User: What surface of the target does this minibinder cover? The target is the tripartite motif-containing protein 3-like from Actinia tenebrosa.

Target: MAALKSLKDITDTFEEQLTCSLCLDVFTQPKTLSCLHSYCTRCIAQWYHTSGNQGGNRMDCPTCKTTIVVPDGDPSKLPSSFYLDSLLDLLHGMKSQANQPVLPHCVSCEQPRVLVAFCQQCNGLICEDCFNAHKT

Starting binder: NEQAELFRLMQALISLFQKFEEAVKKYKNSGEDEREIRAYYEILMKLFDDFIEYLEQEGNEEELEFIREQKAEAEKLLQ

Predicted complex (target, then binder):
Amino acid sequence: MAALKSLKDITDTFEEQLTCSLCLDVFTQPKTLSCLHSYCTRCIAQWYHTSGNQGGNRMDCPTCKTTIVVPDGDPSKLPSSFYLDSLLDLLHGMKSQANQPVLPHCVSCEQPRVLVAFCQQCNGLICEDCFNAHKT
Amino acid sequence: NEQAELFRLMQALISLFQKFEEAVKKYKNSGEDEREIRAYYEILMKLFDDFIEYLEQEGNEEELEFIREQKAEAEKLLQ
Repeated sequence: MAALKSLKDITDTFEEQLTCSLCLDVFTQPKTLSCLHSYCTRCIAQWYHTSGNQGGNRMDCPTCKTTIVVPDGDPSKLPSSFYLDSLLDLLHGMKSQANQPVLPHCVSCEQPRVLVAFCQQCNGLICEDCFNAHKT
Repeated sequence: NEQAELFRLMQALISLFQKFEEAVKKYKNSGEDEREIRAYYEILMKLFDDFIEYLEQEGNEEELEFIREQKAEAEKLLQ
């Protein structure tokens, strides 16, 4: 029997995509290995040093064991994923209290606003002022 | 209050889709690694499906139609 979906369930799905499997927290400065598994910079550095690599230019992925080239034996030089930073910013914005949020832009007036309605004509979310103007 | 939270989450999803569109366009023009685009796509589809399930359950017909259209557009971007 399917459970009822909640807005918290949607947020939890998003958080799960952004959780480091080594520390079990949301990513901090994630690095993405060539196998596409990602970890916090600190976590993957710890993994590199404790796995007996002795300054070598290689390590095994903690999850899938794929051999990974570590540039110059320095795990801080591992690549970052362009999309994980964006996802983390969105997650943090979604969890912000309303007291001082960074406001999104209304697609109609293009100003930072509290969004209150979807408009099919604008193909996006709009503020109360634009919503009222569109309804006449 | 629940309506306001829904719209906050919908706005986040739309922003995520817009960034996905930009990434796909950049990939197609420069031949960048498709695997990261696929990873992003899978996250986006999971979120679309969660929103659709919620909206079907709640009977939000206009929002449901909009989200279904956005999901279909996202699927077309990788065809």

Expert: It covers a largely hydrophobic surface spanning the target's L4 to Q17, its helical stretch from F82 to M94, and strands around F118 and L125. The structures are computer models, and every binding effect is a prediction drawn from them, not a measurement. Each variant is compared with the reference, the best design so far.

User: What do the binder substitutions L6I and L16A do?

Expert: This variant is predicted to bind far more weakly. In the binder's first helix, L6 touches the target's L7, and L16 its L87 and L90. The variant cannot be placed reliably, so neither substitution can be singled out.

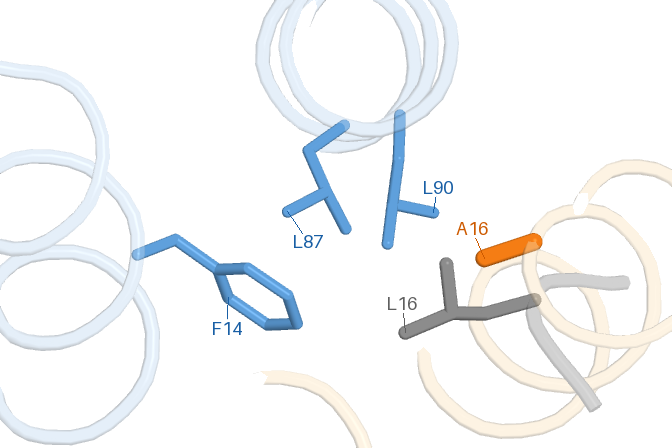
L16A near the target's F14, L87 and L90, with the old side chain gray, the new one orange and target residues blue. These views use one predicted model apiece and draw its polar contacts as dashes; the description keeps to bonds found in a majority of the models.

User: And E5R with Y40Q?

Expert: The pair is expected to hurt. Position 5 keeps the target's L7, but Q40, in the second helix, reaches only its Y83, where tyrosine also meets F82. Losing the ring may matter, though E5R could contribute.

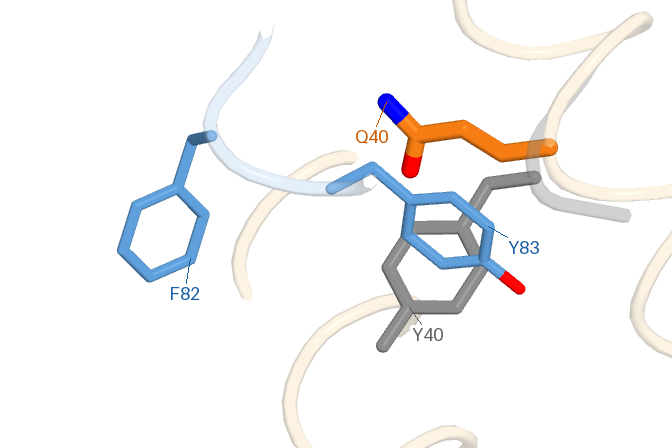
Y40Q with the target's F82 and Y83.

User: What about E2F and R35F?

Expert: Together they are predicted to diminish binding. F2 only grazes the target's L7, which E2 rests against. F35 retains the target's L36 but cannot make arginine's hydrogen bond to the S34 backbone. Either loss could be responsible.

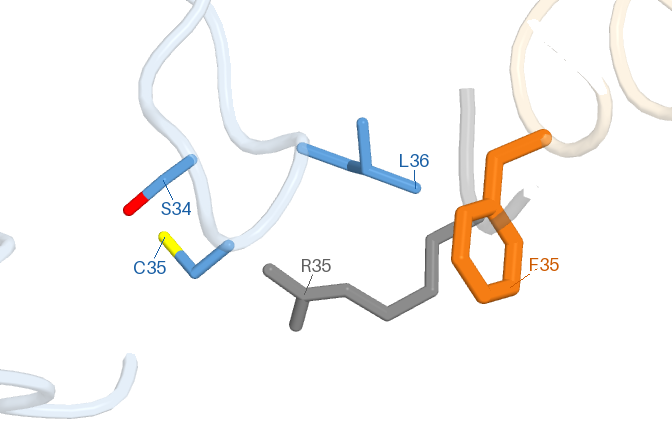
R35F beside the target's S34, C35 and L36.

User: How do A23L and Y54H fare?

Expert: The variant is predicted to bind much worse. A23 lies against the target's F82, and Y54 spans its K5, S6 and L7. No dependable bound arrangement emerges, so contacts cannot explain the drop.

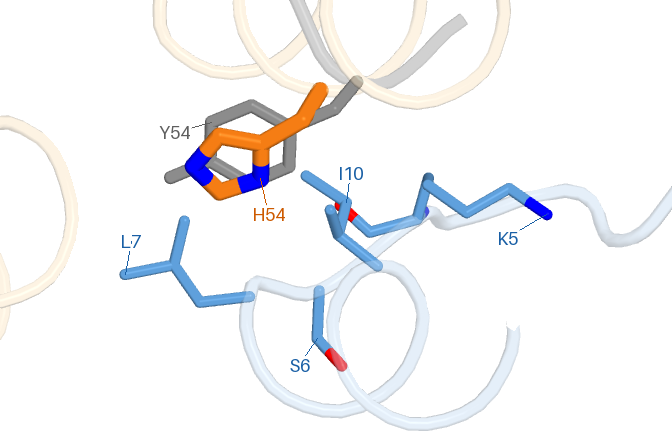
Y54H with the target's K5, S6, L7 and I10.

User: What happens with K19D?

Expert: Predicted binding is about unchanged. Lysine touches the target's S86 and the shorter aspartate hardly does, suggesting that this contact contributes little. The starting design remains the reference.

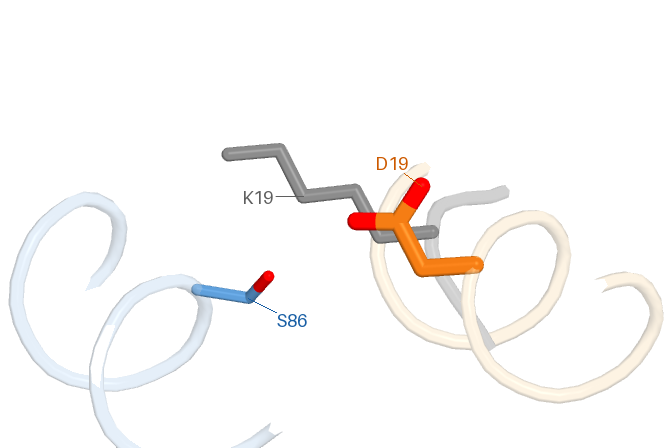
K19D next to the target's S86.

User: And D33K?

Expert: This variant is predicted to bind more tightly and becomes the reference. D33, early in the second helix, has no consistent target contact, whereas lysine reaches the target's F82. Its longer hydrocarbon stem plausibly helps cover that ring.

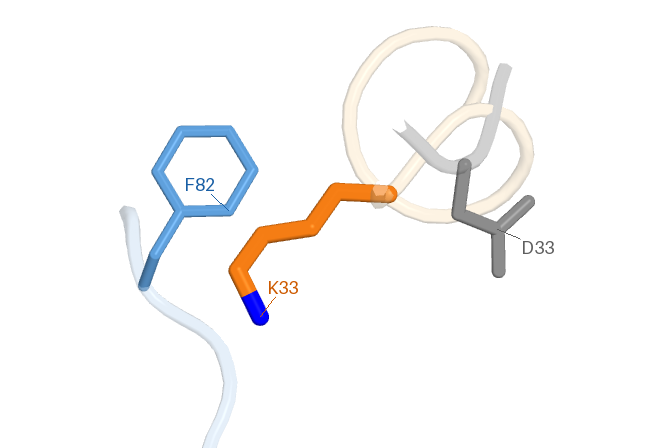
D33K next to the target's F82.

User: What does E53D do?

Expert: It leaves predicted binding much the same and is not kept. Aspartate still touches the target's K5 but loses glutamate's salt bridge. That bridge may be dispensable, or new contacts elsewhere may compensate.

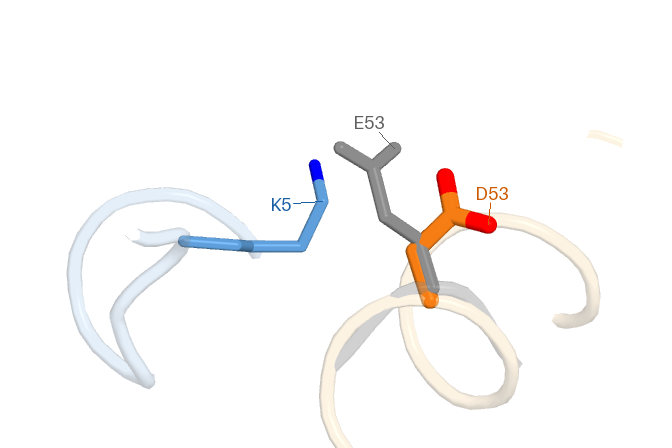
E53D beside the target's K5.

User: What about D50N with Y54F?

Expert: These are expected to hurt. N50 trades a salt bridge with the target's K5 for hydrogen bonds to K5 and T13, while F54 keeps tyrosine's partners. The missing charge may be the cost, but so may the missing hydroxyl.

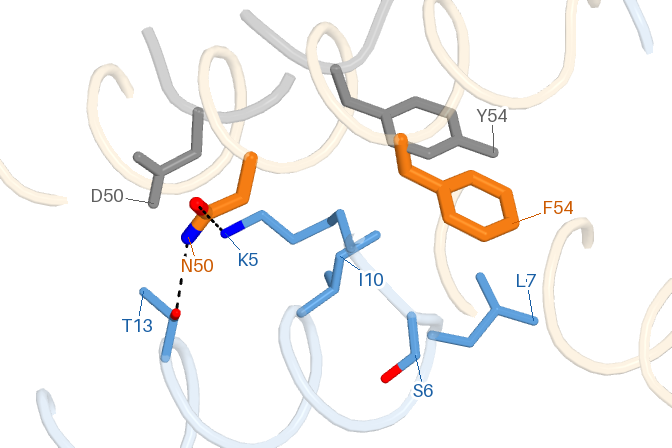
Y54F and D50N with the target's K5, S6, L7, I10 and T13.

User: And E36Y with F66Q?

Expert: The variant is predicted to bind more weakly. Y36 keeps the target's F82 but exchanges Y83 for T32 and L36. In the third helix, Q66 meets the target's L125 instead of F118. Both reshape hydrophobic contacts, and their effects cannot be separated.

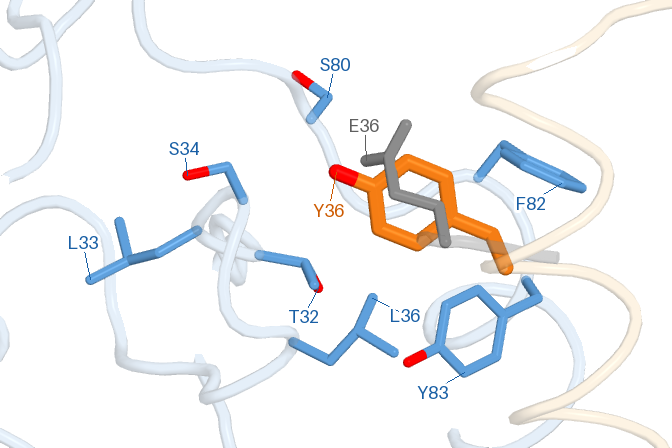
E36Y among the target's T32, L33, S34, L36, S80, F82 and Y83.

User: How does E36I fare?

Expert: It is predicted to diminish binding sharply. Isoleucine touches the target's F82 and Y83 just as glutamate does, so the contacts do not explain why.

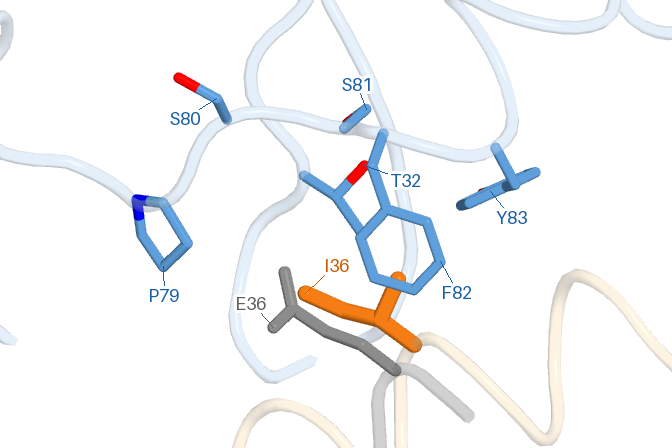
E36I among the target's T32, P79, S80, S81, F82 and Y83.

User: What about Y54M?

Expert: Methionine is expected to hurt, although it keeps the target's K5, S6, L7 and I10. A flexible chain may fill this site less snugly than tyrosine's flat ring.

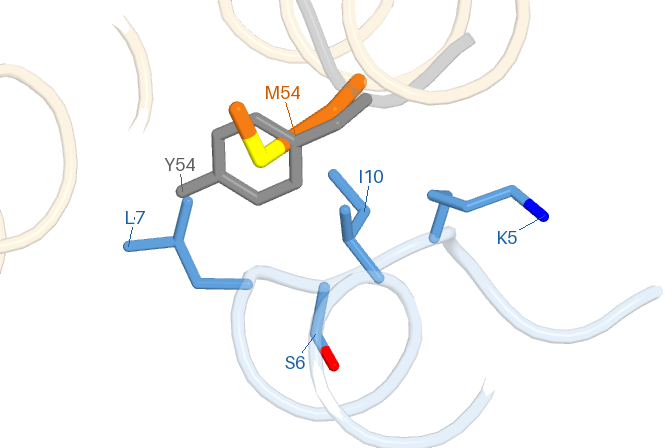
Y54M against the target's K5, S6, L7 and I10.

User: And Y54T?

Expert: That variant is predicted to bind far worse. Threonine retains only the target's S6, and the binder's E53 loses its salt bridge to K5. The short side chain probably leaves L7 and I10 poorly covered.

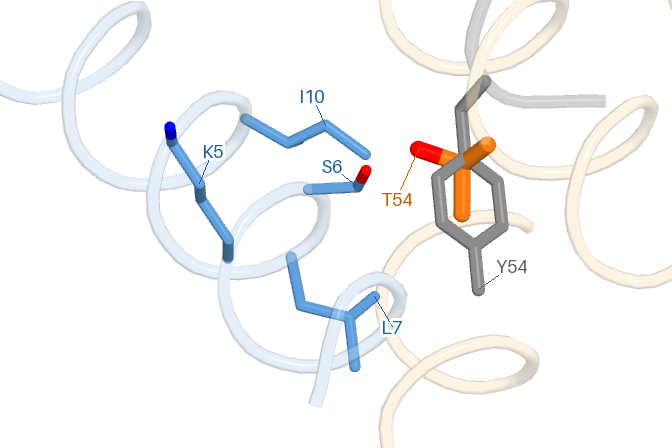
Y54T near the target's K5, S6, L7 and I10.

User: What do A12L and Y40W do?

Expert: They are predicted to boost binding, giving a new reference. L12 adds the target's G93 to alanine's partners, L90 and M94. W40 adds its S86 to F82, Y83 and L87. Both larger side chains plausibly bury more of this helical stretch, though neither earns the credit alone.

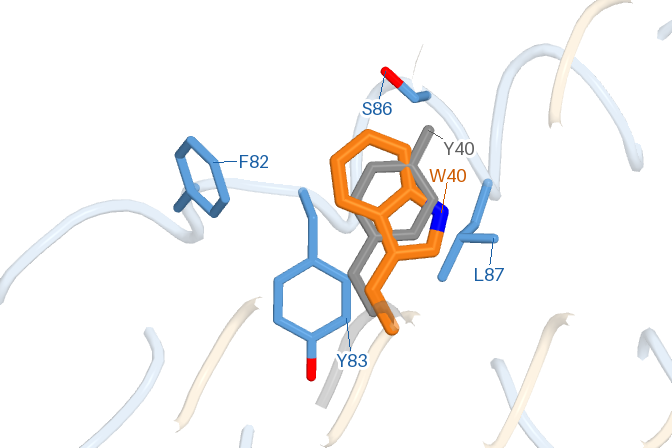
Y40W against the target's F82, Y83, S86 and L87.

User: And E5R with Q57E?

Expert: This pair is expected to hurt badly. R5 still touches the target's L7. Q57 lies against the target's L4 and K5 and hydrogen-bonds to the K5 backbone, but E57 merely brushes A3. The binder's R8 also loses its hydrogen bond to the target's M94 backbone. These lost anchors may explain the drop, without showing which substitution causes it.

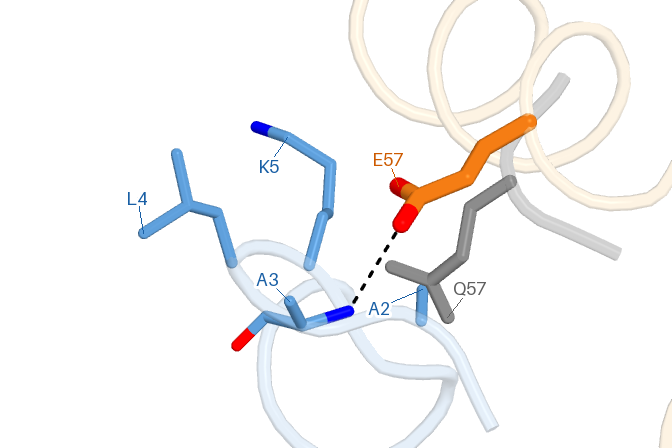
Q57E near the target's A2, A3, L4 and K5.

User: What about L6F with Q57L?

Expert: The variant is predicted to bind worse. F6 keeps the target's L7, and L57 keeps its L4 and K5 but cannot form glutamine's hydrogen bond. The binder's R8 again loses backbone hydrogen bonds, here to G93 and M94. Those polar links may matter, though the substitutions' roles remain entangled.

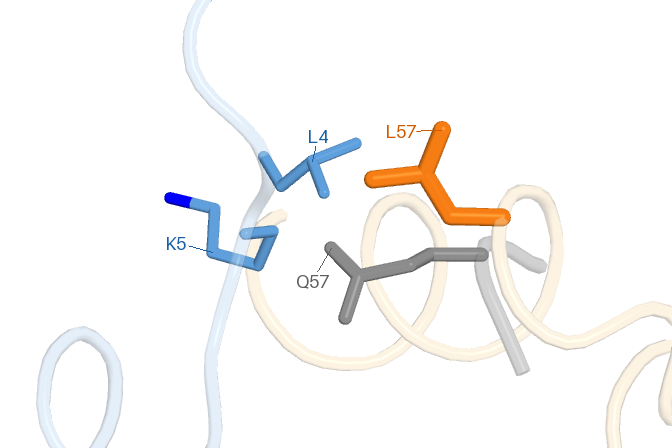
Q57L beside the target's L4 and K5.

User: How do L16N and A39L fare?

Expert: This variant is predicted to bind more tightly and takes over as the reference. N16 gives up leucine's contact with the target's L87, keeps L90, and hydrogen-bonds to the side chain and backbone of S86. A39 scarcely reaches the target's Y83, while L39 rests against both Y83 and L36. The polar fit, the hydrophobic filling or both could help.

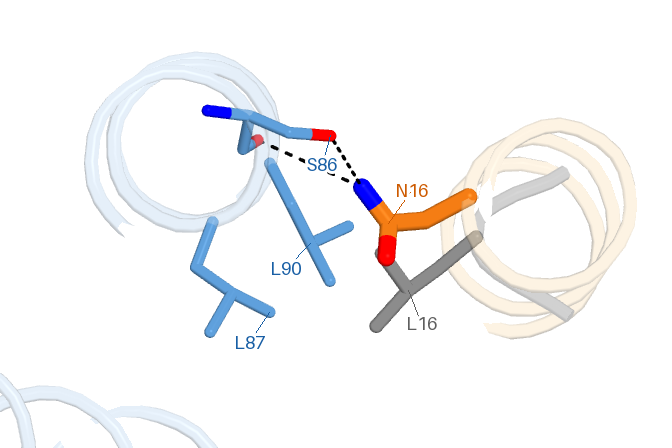
L16N with the target's S86, L87 and L90.

User: And R35F by itself?

Expert: Predicted binding hardly changes, so arginine stays. Both side chains touch the target's L36. This hints that E2F causes the earlier pair's drop, but R35 in this reference already lacks its hydrogen bond to S34, so the comparison is imperfect.

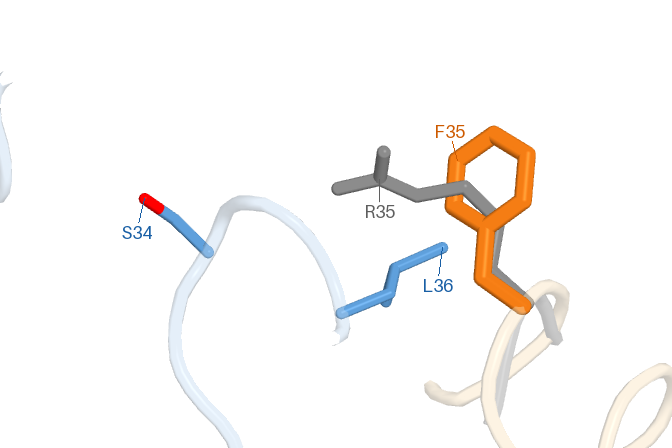
R35F near the target's S34 and L36.

User: Which design is best overall?

Expert: The one carrying A12L, L16N, D33K, A39L and Y40W. It is predicted to bind far more tightly than the start, with a confidently modelled interface.

Final binder: NEQAELFRLMQLLISNFQKFEEAVKKYKNSGEKEREIRLWYEILMKLFDDFIEYLEQEGNEEELEFIREQKAEAEKLLQ

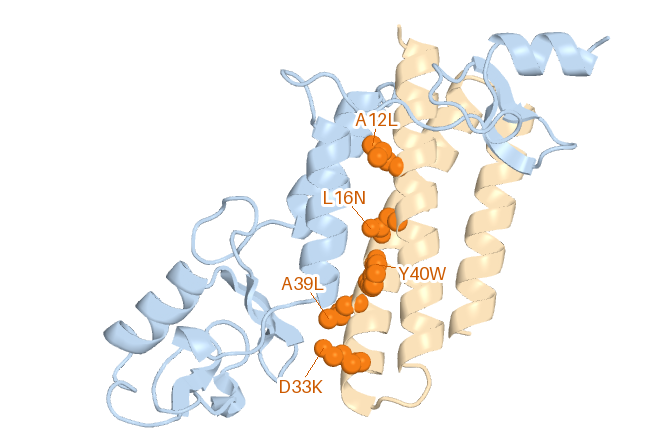
The final complex, with the target pale blue, the binder pale orange and side chains that differ from the start as orange spheres.

User: So what does this target want from a binder?

Expert: Around the target's F82 and Y83, the predictions favor lysine at binder position 33 and glutamate at 36. Along the stretch running on to M94, they favor bulky L12 with W40, and hydrogen-bonding N16 with hydrophobic L39, each supported only as a pair.

Near the target's K5, L7 and I10, they favor tyrosine at 54 and, less certainly, a negative charge at 50 and a hydrogen-bonding glutamine at 57. The binder's F7 and F66 cover the target's strands, though neither is varied alone.

Positions 19, 35 and 53 tolerate the substitutions tried. The predictions argue most clearly against isoleucine at 36 and against replacing the ring at 54 with methionine or, especially, threonine.